Reading a thioredoxin interface through swaps in a minibinder

The surface this binder covers is a patchwork of helices, loops and β-strands, with hydrophobic side chains lying among polar and charged ones. It belongs to thioredoxin from Catellatospora, and the binder is a 93-residue helical miniprotein. All structures and binding effects here are computed estimates that experiments would have to confirm.

Target sequence: MGTVEFTTDNFVEQTSGEGITFIDFWAEWCGPCKRFAPVYERAAESHPDITFGKVDTEAQQELAAMFNIQSIPTIMAIRDDVVVYSEPGAMPDAAFTDLIKKVREIDPERLKAAKTEHEDHAH

Starting binder: DDDEDDDELLRKVELAFRFASALIFAAPAVSEELGLSENTLNNFEQQADNAASQFFYYVRRLLRRKLSPDVRRRLEELIDRFASLIRRFFRRR

Backbone model:
Amino acid sequence: MGTVEFTTDNFVEQTSGEGITFIDFWAEWCGPCKRFAPVYERAAESHPDITFGKVDTEAQQELAAMFNIQSIPTIMAIRDDVVVYSEPGAMPDAAFTDLIKKVREIDPERLKAAKTEHEDHAH
Amino acid sequence: DDDEDDDELLRKVELAFRFASALIFAAPAVSEELGLSENTLNNFEQQADNAASQFFYYVRRLLRRKLSPDVRRRLEELIDRFASLIRRFFRRR
Repeated sequence: MGTVEFTTDNFVEQTSGEGITFIDFWAEWCGPCKRFAPVYERAAESHPDITFGKVDTEAQQELAAMFNIQSIPTIMAIRDDVVVYSEPGAMPDAAFTDLIKKVREIDPERLKAAKTEHEDHAH
Repeated sequence: DDDEDDDELLRKVELAFRFASALIFAAPAVSEELGLSENTLNNFEQQADNAASQFFYYVRRLLRRKLSPDVRRRLEELIDRFASLIRRFFRRR
């Protein structure tokens, strides 16, 4: 169990629809990325209802470019088709656990409003 | 000549559309609830601008090609969805 490798081929499928997906943008040369990896893997084991993806920015340069990734690691969260977190920087276990909790606790009405049309009336 | 086929380019248009869609509404919907910094809000705007630029870049590349009817239909659908997204975004402001 654990994390899923994201590529340009599977990214849309893996991140679309209801649910929570986290993304760890990383590279092999990145020391802080490697120190964060065990935190990320433990979270993936503890939250089987959440998708924990990884983007190898060296292998997936076009995907990293589309996200405008300028610093690694960058941690991104998508819930119900809305990006709700995107920050550079590794974090300790407690901080990541707290972030996961916050993402789960986002008011669904705010997410619904962000995604839905604001129709005043029909013509 | 070109190593990318039309289906590969169309996939990139769809990817860029999905990013733009996910990012355009992110900051107003959730940023204060998560206690995100002003730097994070700027990141969302920059990422959304980049995704929109990528969308138009790949759309332009496809429009210069002789497209099959199926690829043209799918491209036009994505363009229409993007236009709808932009109209919703401006109405929220």

Each mutant is compared with the reference, the best design so far. Swaps are always in the binder, and residues of the target are marked as such.

What happens with A29S+N43D, in the binder's second and third helices? Result: the mutant underperforms in silico. In the reference, the backbone of A29 hydrogen-bonds to target R110, while N43 only grazes target S86 and P88. The mutant yields no reliable bound structure, so the loss cannot be traced to either swap.

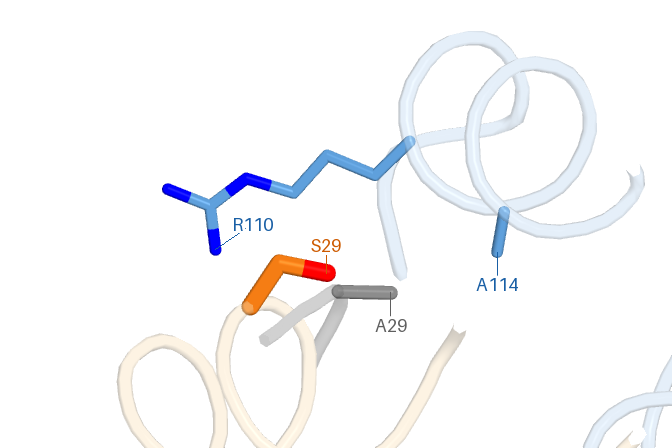
A29S near target R110 and A114, with the old side chain gray, the new one orange and target residues blue. In every panel, a dashed line is a polar contact in that particular model; the description keeps to bonds found in a majority of the models.

How does A22M, in the first helix, fare? Result: it is predicted to improve binding and becomes the reference. Alanine makes only a backbone-to-backbone hydrogen bond with target V83. Methionine keeps that bond and also rests against target F11, F67, I78 and D81, so its long, flexible side chain probably fills a largely hydrophobic space that alanine leaves empty. Nearby, L15 gains contact with target T8, and R18 with target T15 and S16.

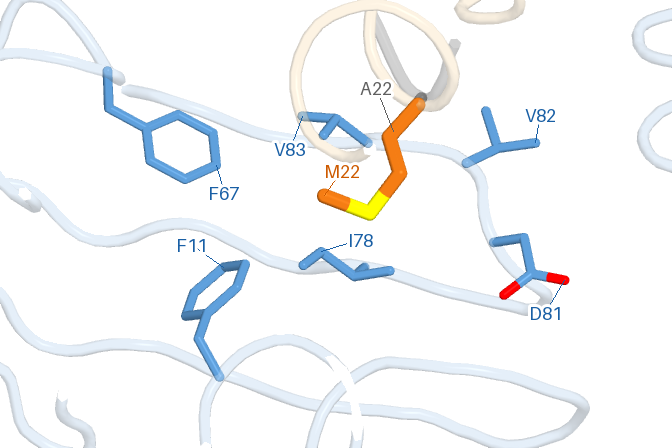
A22M among target F11, F67, I78, D81 and V83.

What about A51R+R92F, in the third and fourth helices? Result: this pair comes out behind in the prediction. A51 hardly reaches target M66, whereas arginine lies against it and hydrogen-bonds to its backbone. However, Q47 loses its hydrogen bonds to target F67 and S86, and F44 leaves target Y85. Position 92 makes no lasting contact either way, so the arginine may be unsettling its neighbors, though it is not tested alone.

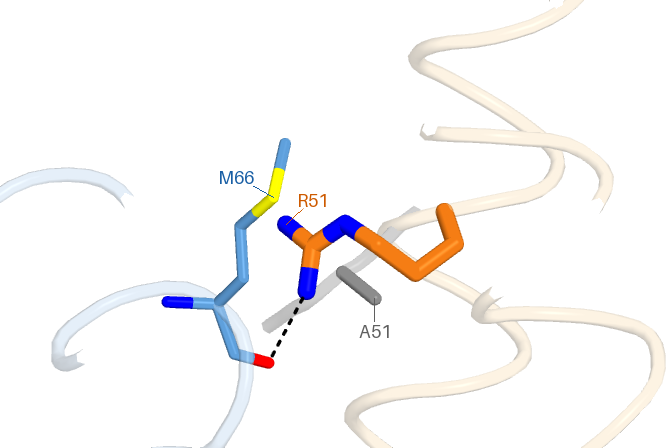
A51R beside target M66.

What does K12E do in the first helix? Result: it is predicted to impair binding. K12 forms a salt bridge with target E62. Glutamate puts a negative charge beside that acid, presumably turning attraction into repulsion.

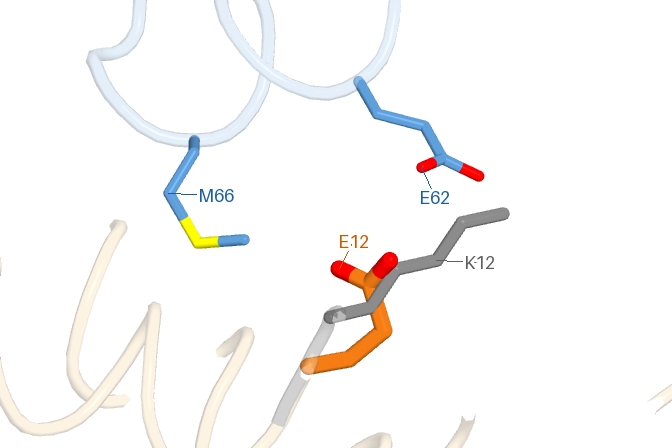
K12E with target E62 and M66.

And K12R+E33D, in the first and second helices? Result: the prediction is about level, and the reference stays. Arginine preserves the salt bridge to target E62, suggesting that either positive side chain can serve. Position 33 trades contact with target I106 for a salt bridge to target R110.

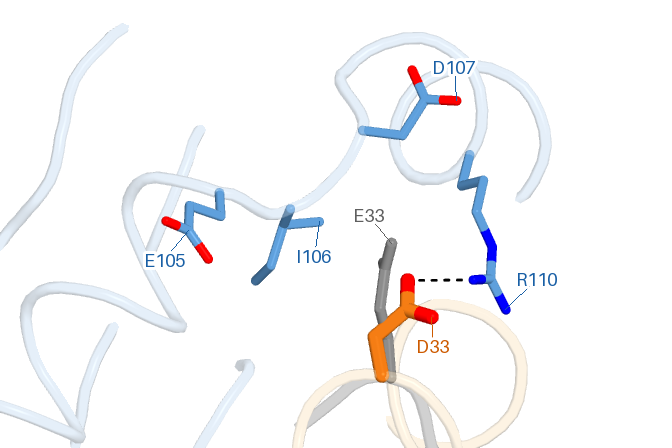
E33D near target I106, D107 and R110.

How do the adjacent swaps M22Q+L23R fare? Result: the mutant falls far behind in the prediction. No dependable bound structure emerges. M22 had nestled among target F11, F67 and I78, and L23 against target V83. Polar and charged groups probably suit this greasy patch poorly, although their separate effects are unknown.

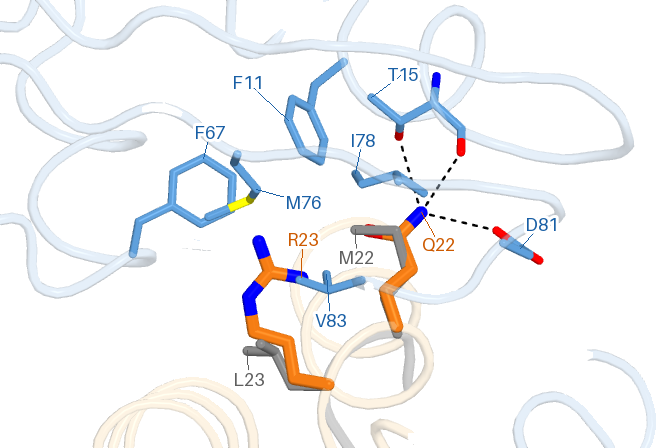
M22Q+L23R with target F11, F67, I78 and V83.

What follows from F19R+M22L, a helical turn apart? Result: binding is predicted to weaken. F19 touches target F11, L63, M66 and F67, while arginine keeps only the last two and adds a hydrogen bond to the backbone of M66. Leucine at 22 loses target F67 and the backbone bond to target V83. Placing a charge among hydrophobic residues and losing that bond could both contribute.

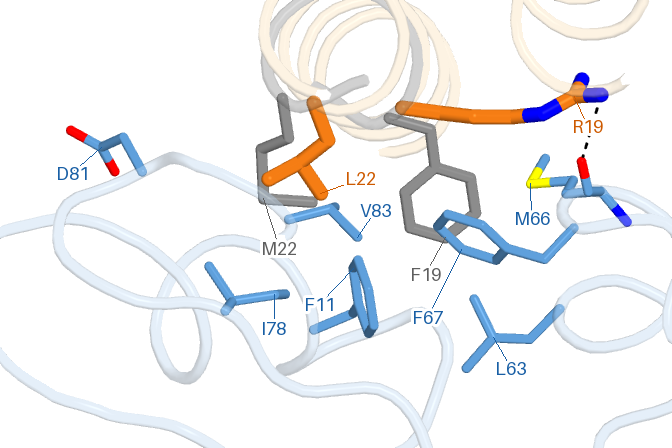
F19R+M22L with target F11, L63, M66, F67 and V83.

What of L36V+N50H, in a loop and the third helix? Result: the two designs are roughly tied in silico, so neither swap is kept. Valine stays on target Y85 and adds target E87. Histidine retains asparagine's hydrogen bond to the backbone of target A65 but merely touches target M66, to which asparagine also bonded. Gains and losses elsewhere appear to balance.

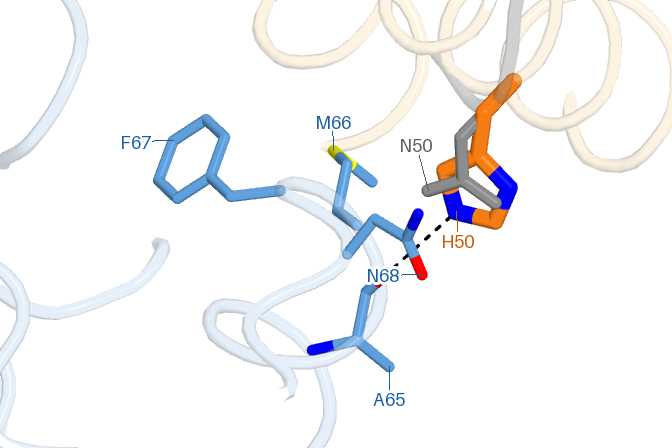
N50H beside target A65, M66 and N68.

How does L34V, in the second helix, compare? Result: predicted binding is essentially unchanged, and the reference stands. Leucine touches target V84, K102 and I106, and the shorter valine only I106. Either the lost contacts matter little or a new salt bridge from E32 to target R110 compensates.

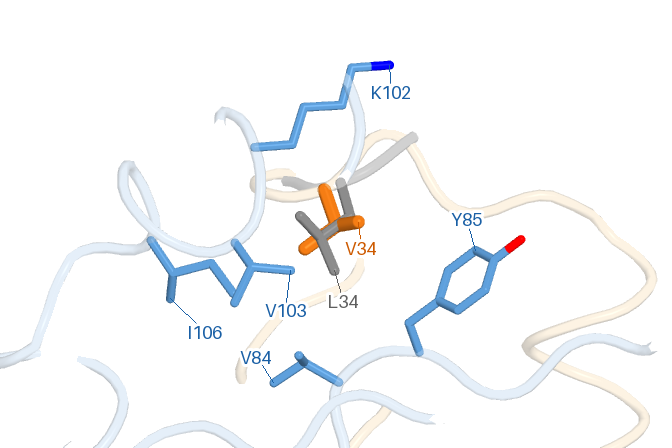
L34V near target V84, K102 and I106.

What happens with K12D+L23T, both in the first helix? Result: the combination underperforms in silico. Aspartate replaces the salt bridge to target E62 with a pairing of like charges, echoing K12E. Threonine still touches target V83, but F19 slips off target F11 and L63. The charge reversal is a likely cause, though L23T may contribute.

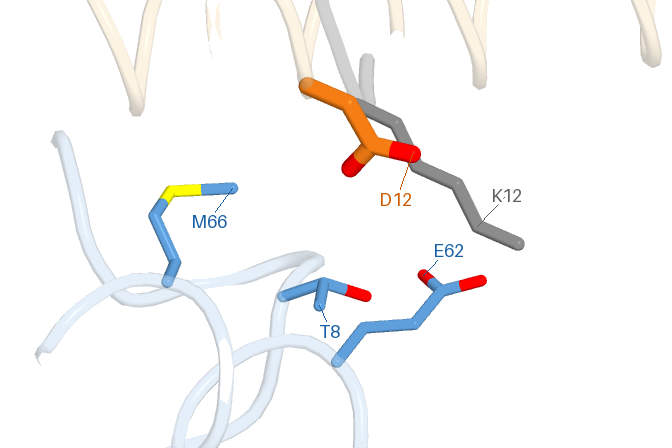
K12D with target T8, E62 and M66.

What does A51K do by itself? Result: it is predicted to impair binding severely. Alanine only brushes target M66, and with lysine no convincing complex is obtained. Since the arginine mutant also lost ground, this spot may have little tolerance for a long, positive side chain.

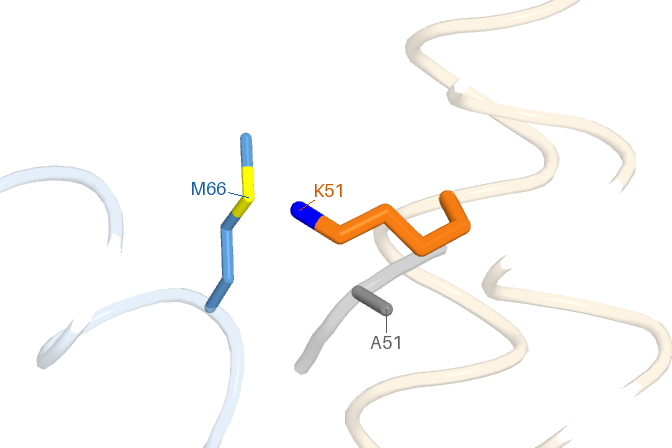
A51K next to target M66.

How about R91S, near the end of the fourth helix? Result: the prediction hardly moves, and the swap is set aside. Arginine has no consistent partner and serine only skims target H118, so this position seems peripheral.

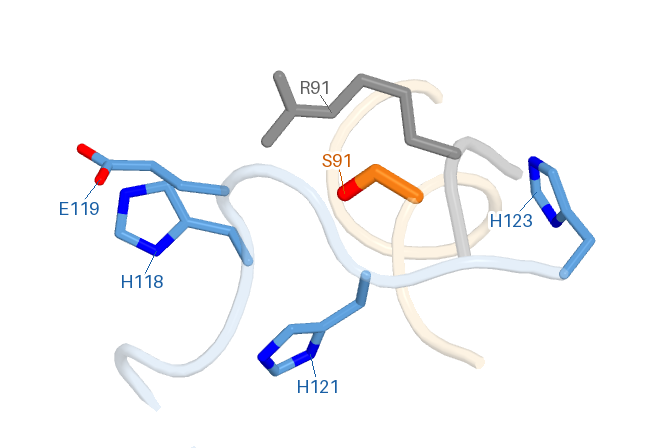
R91S near target H118, E119, H121 and H123.

What comes of P28N+V30I, at the start of the second helix? Result: the mutant comes out behind in the prediction. Asparagine touches target A114 where proline had no stable contact, but isoleucine loses valine's hold on target V84 and I106. The binder shifts, M22 loses its backbone bond to target V83, and F19 leaves target F11 and L63. This wider disturbance may explain the outcome, whichever swap causes it.

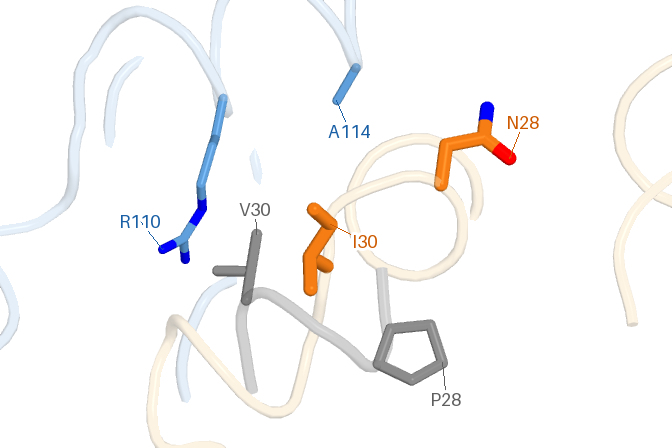
P28N+V30I near target R110 and A114, with the old binder overlaid on the new pose.

How does R18W fare in the first helix? Result: it underperforms the reference in silico. Arginine forms a salt bridge with target D81 and a hydrogen bond to the backbone of target T15. Tryptophan keeps the contacts with target V12 and S16 but makes neither polar link, and L15 and F19 lose contacts too. Bulk seems a poor substitute for hydrogen bonding here.

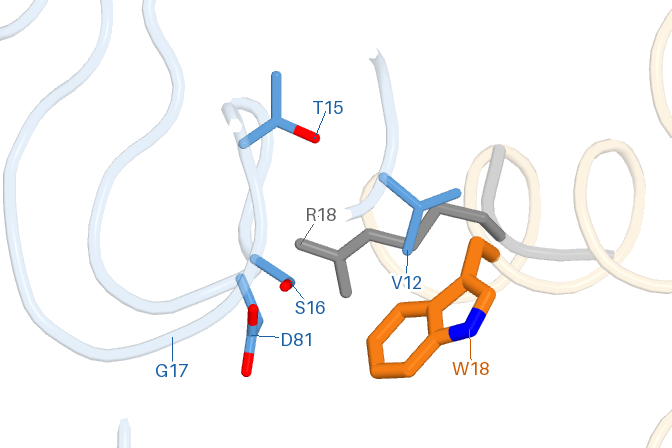
R18W with target V12, T15, S16 and D81.

What about M22V alone? Result: the swap is predicted to impair binding. Valine touches only target D81 and V83, giving up target F11, F67 and I78 along with the backbone bond to V83. It is hydrophobic but apparently too short to do methionine's job.

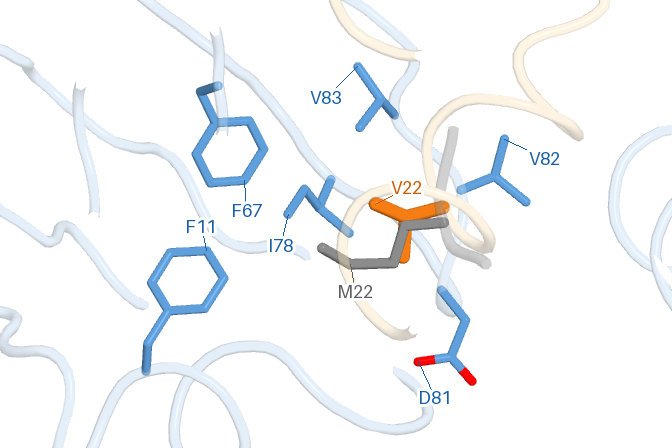
M22V among target F11, F67, I78, D81 and V83.

What do A16V+F19I do in the first helix? Result: together they outperform the reference in silico, and both are carried forward. Valine, like alanine, sits on target M66, but offers more nonpolar surface. Isoleucine keeps target M66 and F67 while losing target F11 and L63. Farther off, N43 and R88 gain hydrogen bonds to the backbones of target S86 and E117, respectively. The local contacts do not clearly explain the gain, and neither swap can claim it alone.

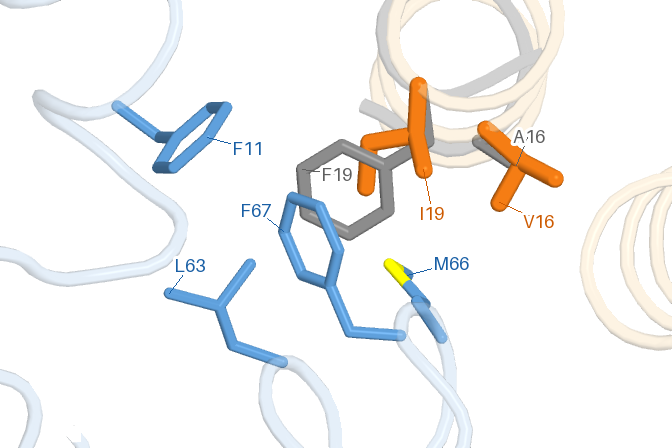
A16V+F19I with target F11, L63, M66 and F67.

How does L15E+M22L compare? Result: it comes out behind in the prediction. L15 touches target T8, F11 and M66, but glutamate retains only T8, plausibly because its charge suits the two hydrophobic partners poorly. Leucine at 22 reaches target F11, F67 and I78 yet again lacks the backbone bond to target V83. The binder also shifts, and E33 loses its salt bridge to target R110.

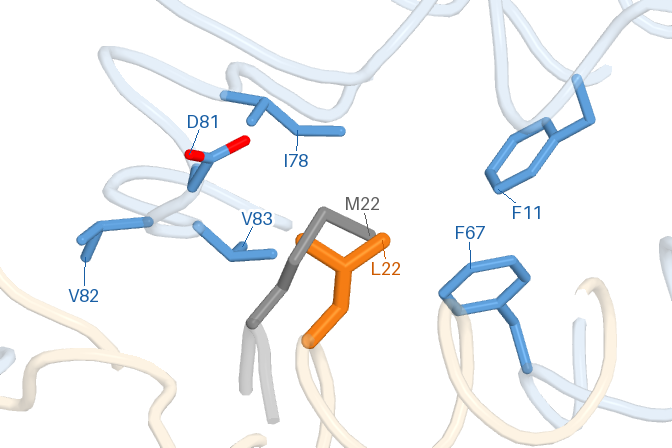
M22L near target F11, F67, I78 and V83.

What about R18H+A29I, in the first and second helices? Result: there is no clear change in silico, so the reference holds. Histidine gives up the salt bridge to target D81 but, unlike tryptophan, still hydrogen-bonds to target T15, and it adds target F11. At 29, isoleucine trades a backbone bond to target R110 for contact with R110 and target A114, which may offset any loss at 18.

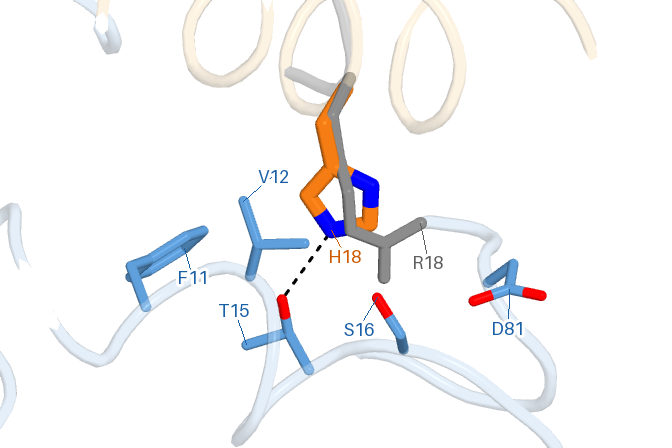
R18H with target F11, V12, T15, S16 and D81.

What happens with L15V+F25P, in the first helix and the following loop? Result: the pair is predicted to improve binding and becomes the reference. Valine keeps leucine's contacts with target T8, F11 and M66. Proline abandons target H118 and only lightly meets target V82, A114 and K115. Meanwhile, R18 and I19 both gain contact with target F11. A smaller residue at 15 may let the helix settle closer, or proline may stiffen the loop, but the two effects cannot be separated.

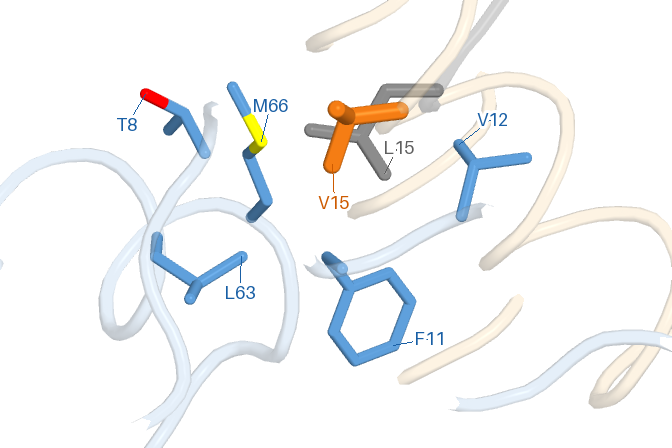
L15V among target T8, F11, L63 and M66.

The best design overall carries L15V+A16V+F19I+A22M+F25P. It comes out far ahead of the starting binder in the prediction, and its interface is modelled with confidence.

Final binder: DDDEDDDELLRKVEVVFRIASMLIPAAPAVSEELGLSENTLNNFEQQADNAASQFFYYVRRLLRRKLSPDVRRRLEELIDRFASLIRRFFRRR

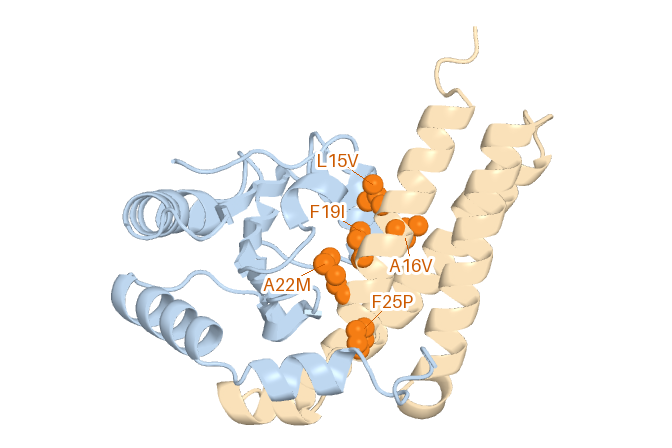
The whole final complex, with the target pale blue, the binder pale orange and side chains that differ from the start as orange spheres.

For this target, the predictions favor a first helix that lays nonpolar side chains over target F11, M66, F67, I78 and V83. Methionine at binder position 22 has the clearest support, combining reach with a backbone hydrogen bond to target V83. Compact branched residues suit 15, 16 and 19, and proline suits 25, though these were introduced in pairs. Around this patch, the predictions favor a positive charge at 12 facing target E62 and a hydrogen-bonding side chain at 18 facing target T15. The final model also has V30 and F44 on the target strand around V84, and Q47 and N50 bonded to the target backbone from A65 to F67. They argue against acids at 12, valine at 22, tryptophan at 18, long positive side chains at 51 and, more tentatively, charges at 15, 19 or 23.